# Designing a minibinder against an SgcJ/EcaC family oxidoreductase

The target is an SgcJ/EcaC family oxidoreductase from Actinomycetota, or possibly one domain of it. The site in question combines a helix, a short stretch of strand and neighbouring loops.

Target sequence: MPTFAEPREIVDAFAAALNAKDADAVGEIFSGDAEFVNIAGMRMGGRDAIVAGHAWAFSGPLRGSRVSFDQVDELPVTEDVAVLHGHCLRERLPDAPENTLPPGTSVLVFVARRGSDGWRAVAATNVTEAPLPSS

Starting minibinder, 82 residues: SEQYERFVATFNEQIEAIDLEALPKPAARWVAEQVERYFPDRESVALLSDETKRNLVEIYKIAGLDNSEKYRQLRDVLREQQ

A model of the two together, with the target as the first chain:
């Protein structure tokens, strides 16, 4: 499993795993009991669910997508806990299947914790940037 | 509610985007768990699009859940709406 010397490396590893469509690599960023909430609000409880949910995403809605982070903000909470806000750009690859999710932006919030083997994500939530309802 | 309708529309879009030939069994099982959580009864299943229900029938087969109550329910609702 990879080790992360700095919390920001978690964000870089996440983008790399998504672009490689490597669900196991996604899971390796997270602790065993971590939780992930996707842009639809679906919860993935534990590393195994995080892997399975991203394998699902890579077989469909994100299959033709490329992601990048153009801004990463770190909020140190303690010397062993940090919150990361990554502004995520999702684009369609040139040969993306027609049903691939449209381009968009989101904020990925990670909670990172330092353990004996470096930093690991213990929680993440993907928040879609959308206009407020006009209602 | 508007929030619930938006969730259902997003769920439809995500399921409709799946390449069934590429879907691993653990991923199919995870999708089935989401269906059990978010669409627990016949009335909620009926809110899903026909294409979503057809894909979910196949996803349940991939997951090894084609003898489950939800699988039968999905098929029954599809028959009634066709």
């Amino acid at each position: 499993m990879p080790t992360f010397a700095e919390p920001r490396e978690i964000v870089d590893a996440f983008a790399a795993a998504l672009n490689a469509k490597d669900a196991d690599a996604v899971g390796e960023i997270f602790s065993g009991d971590a939780e992930f909430v996707n842009i639809a609000g679906m919860r993935m409880g534990g590393r195994d669910a995080i892997v399975a949910g991203h394998a699902w995403a890579f077989s469909g809605p994100l299959r033709g997508s490329r992601v990048s982070f153009d801004q990463v903000d770190e909020l140190p909470v303690t010397e062993d806990v940090a919150v990361l806000h990554g502004h995520c750009l999702r684009e369609r690859l040139p040969d993306a299947p027609e049903n691939t999710l449209p381009p968009g932006t989101s904020v990925l919030v990670f909670v990172a914790r330092r353990g004996s083997d470096g930093w690991r994500a213990v929680a993440a939530t993907n928040v879609t940037e959308a206009p407020l309802p006009s209602s | 509610s508007e929030q619930y309708e938006r969730f259902v529309a997003t769920f439809n879009e995500q399921i409709e985007a799946i390449d069934l030939e590429a879907l691993p069994k653990p991923a199919a099982r995870w999708v089935a768990e989401q269906v059990e959580r978010y669409f627990p009864d016949r009335e909620s299943v009926a809110l899903l699009s026909d294409e979503t229900k057809r894909n979910l029938v196949e996803i349940y087969k991939i997951a090894g859940l084609d003898n489950s109550e939800k699988y039968r329910q999905l098929r029954d609702v599809l028959r009634e709406q066709q």

On the target, the helix presents A49, A52, G53, A55, W56 and S59, and the strand contributes G41 through M44. The loops add A40, G60, P61, R63 and N99 through P102.

All structures and binding verdicts here come from computation, not from experiment. Each candidate is made from the parent sequence, meaning the best design so far, and is compared with it. Mutations are always in the binder.

## 1. Q34→I

Q34 sits in the binder's second helix and has no assignable partners, since the starting design has no reliable placement on the target. With isoleucine there, the candidate ranks lower and is dropped. Its placement is also uncertain, so contacts cannot explain the loss.

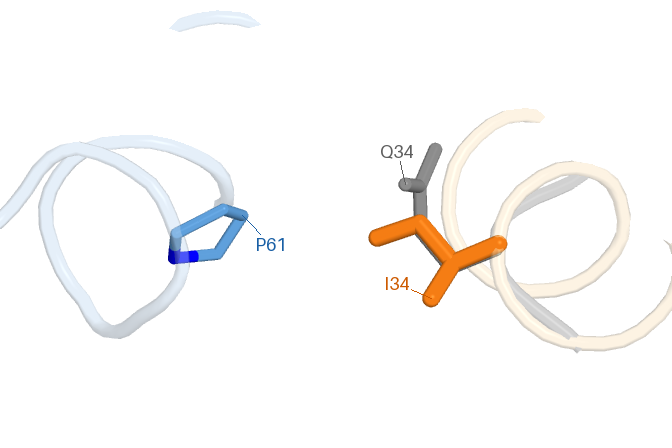
Q34→I near target P61, with the old binder laid onto the new pose, the old side chain in gray, the new in orange and the target in blue. Each close-up shows one of several predicted models, with close polar atoms joined by dashes; a bond that most other predictions lack is treated as absent in the text.

## 2. Q34→M

The same glutamine becomes methionine, which is hydrophobic but unbranched. This candidate also ranks lower, and its docking stays unresolved. Methionine suits helices well, so the two results may reflect loss of the polar amide more than isoleucine's branching.

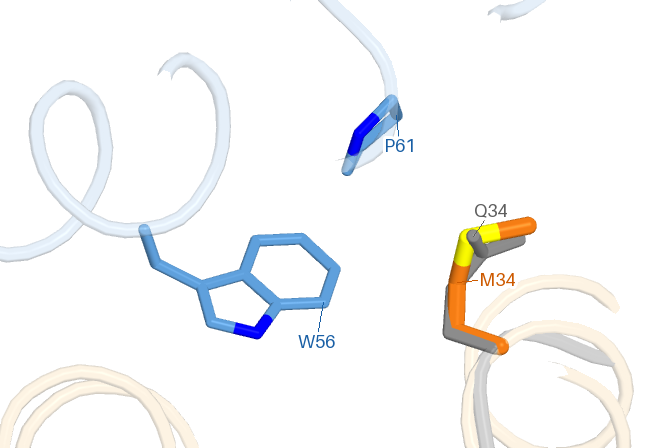
Q34→M near target W56 and P61, with the old binder superposed on the new pose.

## 3. R6→Y/E16→R

These mutations in the first helix remove a positive charge and reverse a negative one, at positions with no known partners. The ranking is essentially unchanged. No definite binding mode emerges, and the starting design remains the parent sequence.

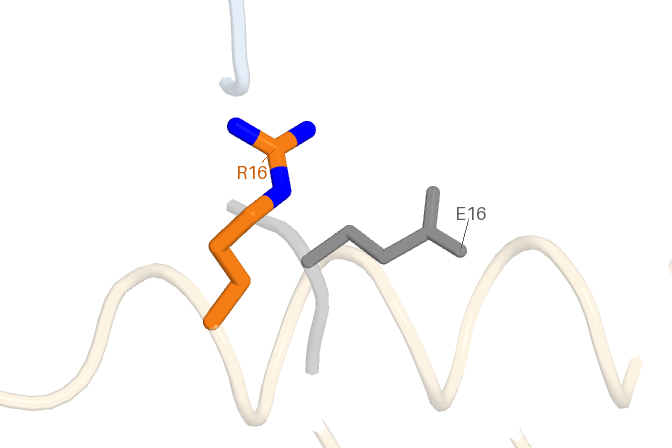
E16→R, with no target residue close enough to draw.

## 4. P26→L/W30→I

In the second helix, a proline and a tryptophan, neither with defined contacts, become aliphatic residues. The candidate is expected to be a weaker binder. It has no dependable pose either, and the two effects cannot be separated.

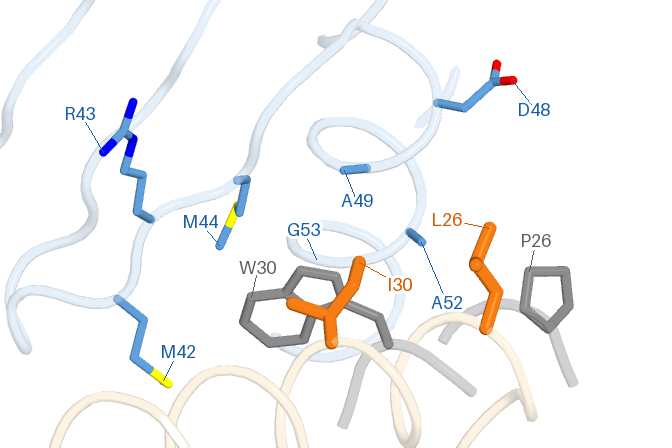
P26→L/W30→I, with target residues including M42, M44, A49, A52 and G53.

## 5. I18→D/A27→D

Aspartate replaces I18, in the loop after the first helix, and A27, in the second helix, both without established partners. The pair ranks lower and leaves the placement uncertain. Putting charges at two nonpolar positions may be costly, but there are no contacts to confirm this.

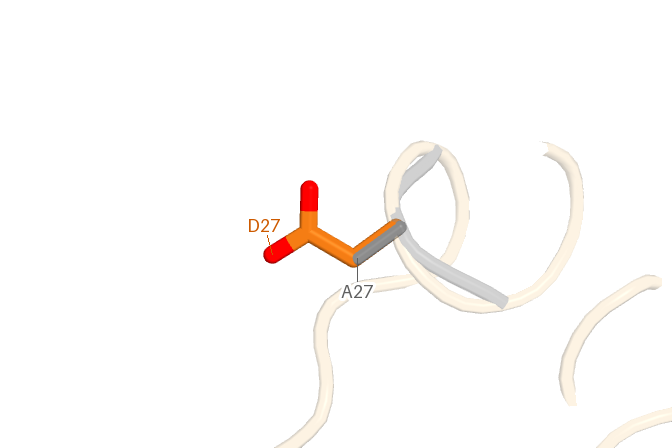
A27→D, with the old binder laid onto the new pose and no target residue within drawing range.

## 6. E13→F/L23→V

Still in the poorly placed starting design, E13 in the first helix becomes phenylalanine and loop residue L23 shortens to valine. The modelled interface improves, and this candidate becomes the parent sequence.

A definite pose now appears. Binder F13 lies against target L101 and P102, while V23 only grazes target S59. An aromatic ring should suit that leucine and proline surface better than a carboxylate does, although neither mutation is tested alone and the credit belongs to the pair.

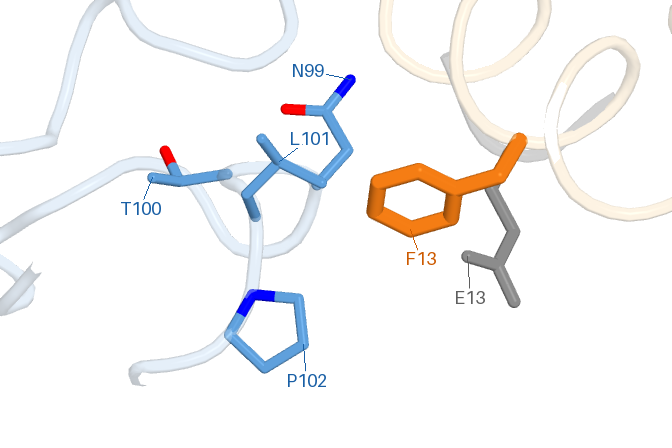
E13→F beside target N99, T100, L101 and P102.

## 7. Q14→L/A27→D

Binder Q14, in the first helix, rests against target W56, and A27 meets target A55 and W56. With leucine and aspartate in their places, the candidate ranks far lower. The defined pose is lost. A carboxylate pressed against a nonpolar surface is a plausible cause, but the leucine could contribute too.

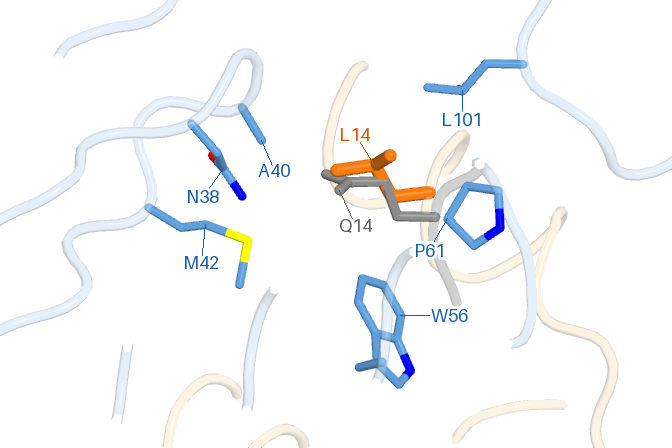
Q14→L among target residues including M42, W56, P61 and L101.

## 8. A27→Q

Here A27 changes alone, exchanging the methyl group that touches target A55 and W56 for a longer, polar side chain. The result is expected to be a much weaker binder, and it no longer docks reliably. The two helices probably approach too closely here to accommodate glutamine.

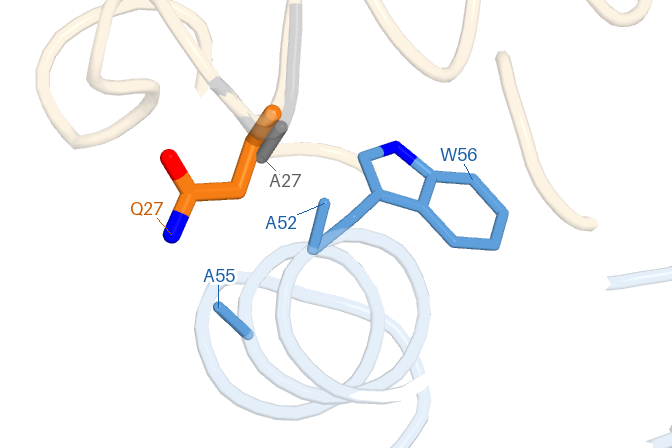
A27→Q facing target A52, A55 and W56.

## 9. A27→V

Valine adds modest, purely nonpolar bulk where A27 meets target A55 and W56. The modelled interface deteriorates, though less severely than with glutamine. The placement again becomes uncertain, which suggests that polarity is not the whole problem. Size probably matters, as may valine's weaker preference for helices.

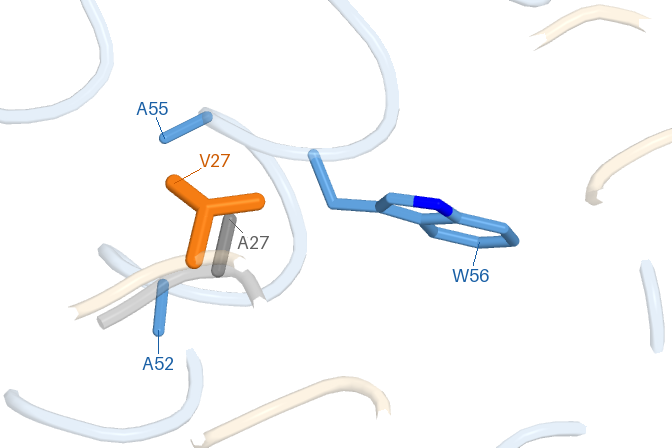
A27→V opposite target A52, A55 and W56.

## 10. F13→N/A27→Y

Asparagine replaces the binder ring lying on target L101 and P102, and tyrosine replaces the alanine against target A55 and W56. This candidate falls far below the parent sequence in rank and has no trustworthy pose. Lost hydrophobic contact at position 13 and crowding at position 27 could each be responsible.

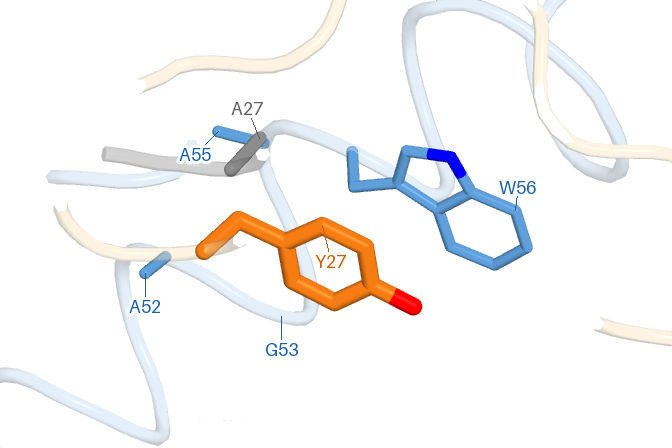
A27→Y with target A52, G53, A55 and W56.

## 11. Y38→H

Y38, in the binder's second helix, just brushes target G41, M42 and R43. Substituting histidine makes no appreciable difference, so tyrosine stays. The smaller ring has no persistent contact with the target, suggesting that this light touch contributes little in the current parent sequence.

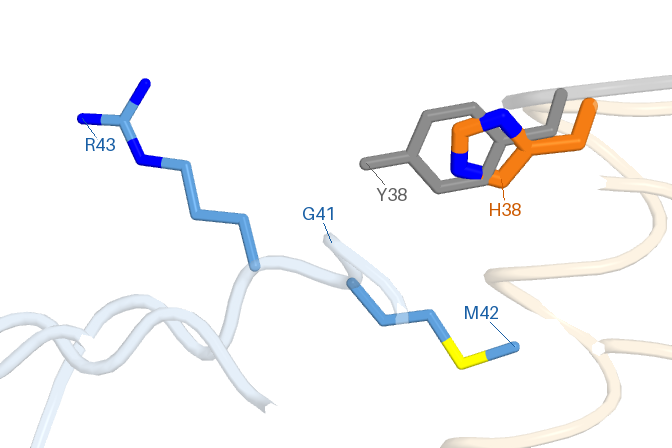
Y38→H by target G41, M42 and R43.

## 12. W30→F

Binder W30 reaches from the second helix across target M42 and M44 on the strand and A49, A52, G53 and W56 on the helix. Phenylalanine keeps an aromatic ring but reduces its area. The candidate is expected to be a weaker binder, and its pose becomes doubtful. A single ring may be too small to bridge strand and helix as the indole does.

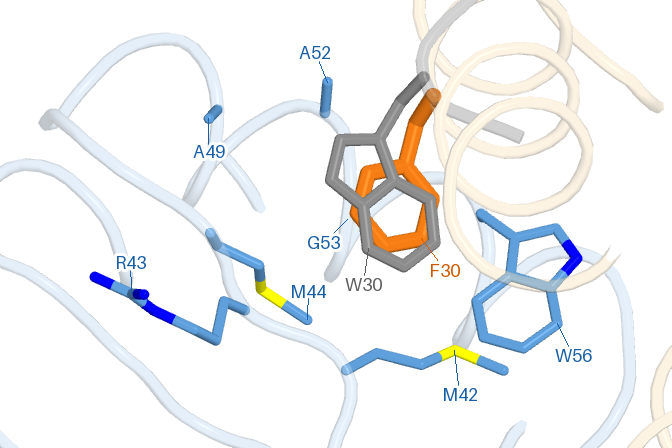
W30→F amid target residues including M42, M44, A49, A52, G53 and W56.

## 13. Q14→D

The binder glutamine lying against target W56 becomes a shorter, charged aspartate. The candidate ranks about level with the parent sequence and is not adopted. D14 still touches target W56, so glutamine's amide seems to offer nothing special here.

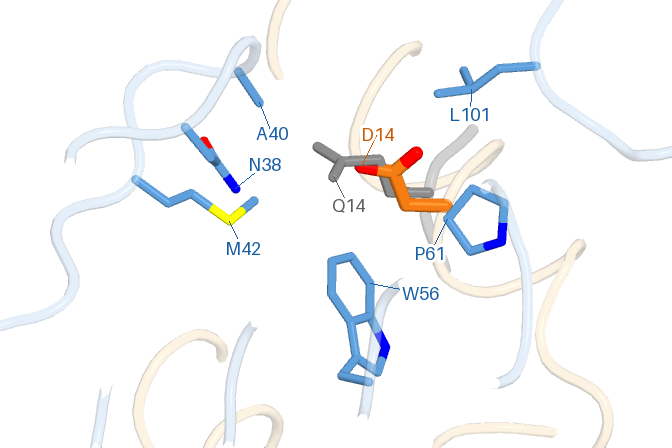
Q14→D with target residues including A40, M42, W56 and P61.

## 14. W30→N

Small, polar asparagine replaces the binder tryptophan that spans the target's strand and helix. The modelled interface deteriorates, and no clear docking survives. Together with the phenylalanine result, this points to a need for a broad, largely nonpolar side chain over target G53 and the adjacent alanines and methionines.

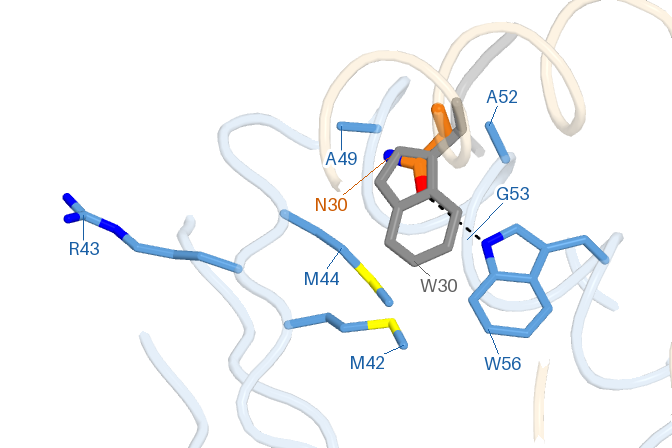
W30→N near target residues including M42, M44, G53 and W56.

## 15. A17→V/A27→V

Binder A17, in the first helix, touches target P61 and N99 and hydrogen-bonds to N99 through its backbone. It becomes valine, as does A27 opposite target A55 and W56. The double mutant ranks lower and cannot be placed with confidence. Since A27→V does this alone, the result says little about valine at position 17.

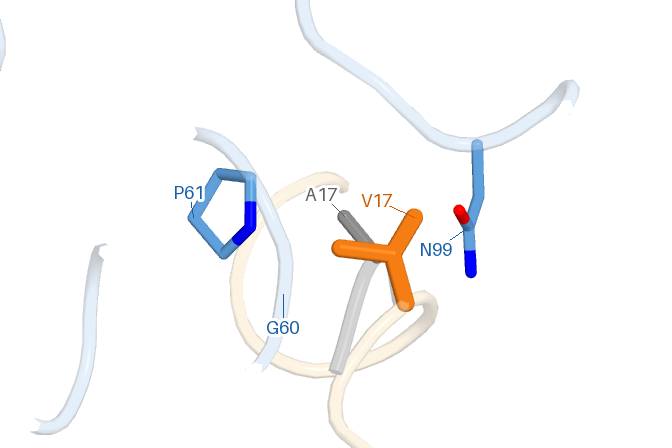
A17→V next to target G60, P61 and N99.

## 16. A17→S

Serine adds a hydroxyl to the binder alanine beside target P61 and N99. Predicted binding holds about steady, and alanine is retained. S17 keeps the existing contacts and gains a hydrogen bond to the backbone of target N99. That bond may only repay the cost of taking the hydroxyl out of water.

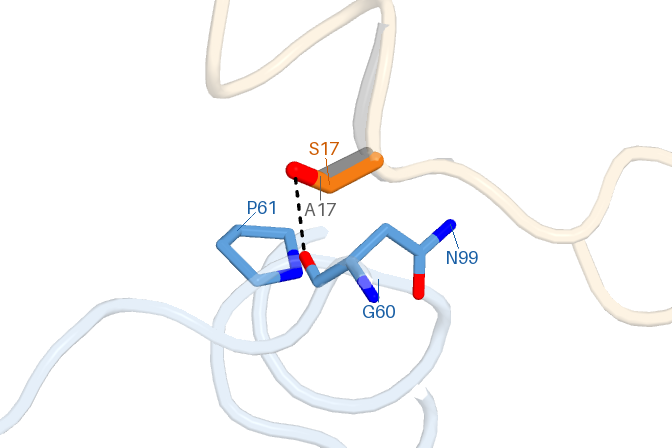
A17→S alongside target G60, P61 and N99.

## 17. A22→K

A22, in the binder's loop, hydrogen-bonds to target S59 through its backbone. Changing it to lysine leaves the ranking much as it is, and the mutation is not carried forward. K22 makes the same bond, as is reasonable for an interaction that does not use the binder's side chain.

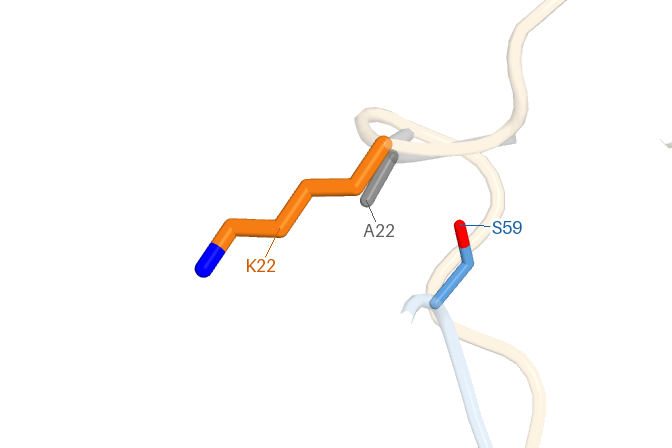
A22→K near target S59.

## 18. I18→T

Binder loop residue I18 lies against target W56 and S59. Threonine keeps its branched shape but is smaller and carries a hydroxyl. The modelled interface improves greatly, making this the new parent sequence.

T18 forms a hydrogen bond to target W56, plausibly with the indole NH. Meanwhile, the backbone bonds from binder A17 to target N99 and from binder A22 to target S59 disappear, suggesting that the loop settles differently. A compact polar partner for W56, perhaps helped by that adjustment, appears to outweigh both losses. The earlier aspartate here is not a fair comparison, because it comes with A27→D in a different parent sequence.

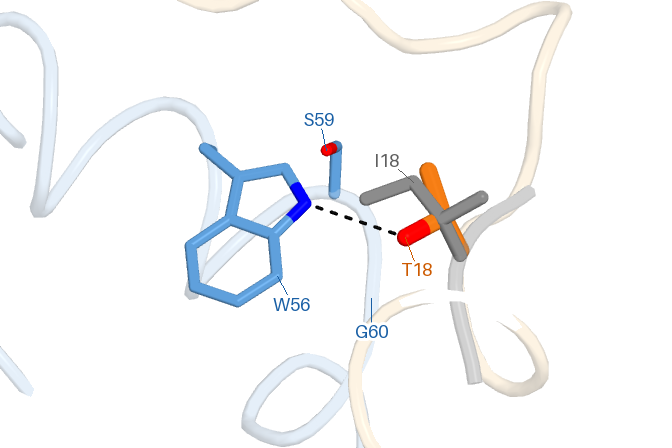
I18→T beside target W56, S59 and G60.

## 19. Q14→M

In this parent sequence, binder Q14 touches both W56 and P61 of the target. Methionine offers similar reach without the polar amide. The candidate ranks higher, and the mutation is kept.

M14 contacts the same residues, while a backbone hydrogen bond from binder A17 to target R63 is lost. A flexible thioether probably fits the tryptophan and proline rings better than either glutamine or aspartate, which rank alike in the earlier background.

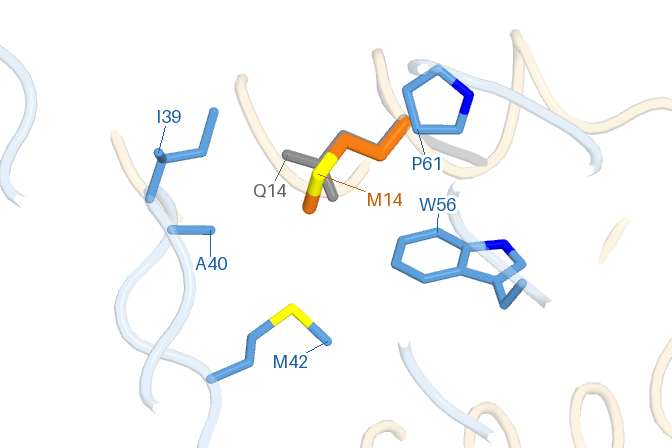
Q14→M among target I39, A40, M42, W56 and P61.

## The resulting design

The best design is candidate 19, which carries E13→F/Q14→M/I18→T/L23→V. It ranks far higher than the start and has a confidently predicted interface.

Final sequence: SEQYERFVATFNFMIEATDLEAVPKPAARWVAEQVERYFPDRESVALLSDETKRNLVEIYKIAGLDNSEKYRQLRDVLREQQ

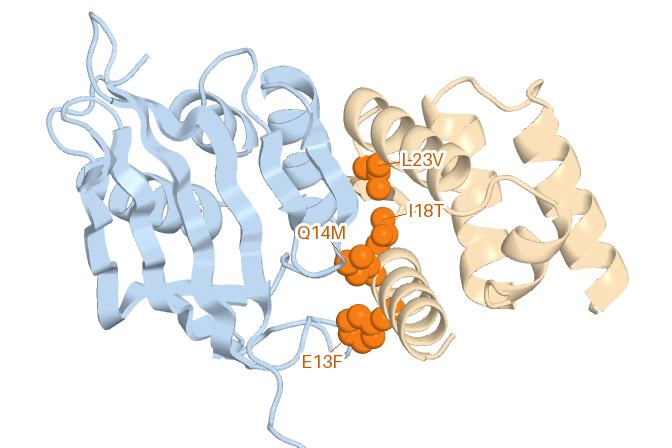
The whole final complex, with the target in pale blue, the binder in pale orange and side chains that differ from the start as orange spheres.

## What this target wants from a binder

The predictions favor a binder that surrounds target W56. Binder M14, I15, A27, W30 and V31 supply the packing, and T18 adds a hydrogen bond. The clearest preferences are for a broad tryptophan at position 30, a small alanine at 27, a compact, polar threonine at 18 and a flexible, nonpolar methionine at 14.

Around this core, binder F13 covers target N99, T100 and L101, although its predicted benefit is seen only together with L23→V. Binder F11, Q34 and Y38 gather on target M42, and Y38 also hydrogen-bonds to the backbone of target G41. Binder A17 rests on target P61 and N99, while binder D19 pairs backbone to backbone with target S59 and forms a salt bridge with target R63. Binder R37 lies near target R43, a possible repulsion that remains untested.

The predictions are largely indifferent to serine at binder position 17, lysine at 22 and histidine at 38. They disfavor isoleucine or methionine at 34, at least in the starting design. Above all, they argue against shrinking W30 or enlarging A27, where the binder's second helix lies close against the target.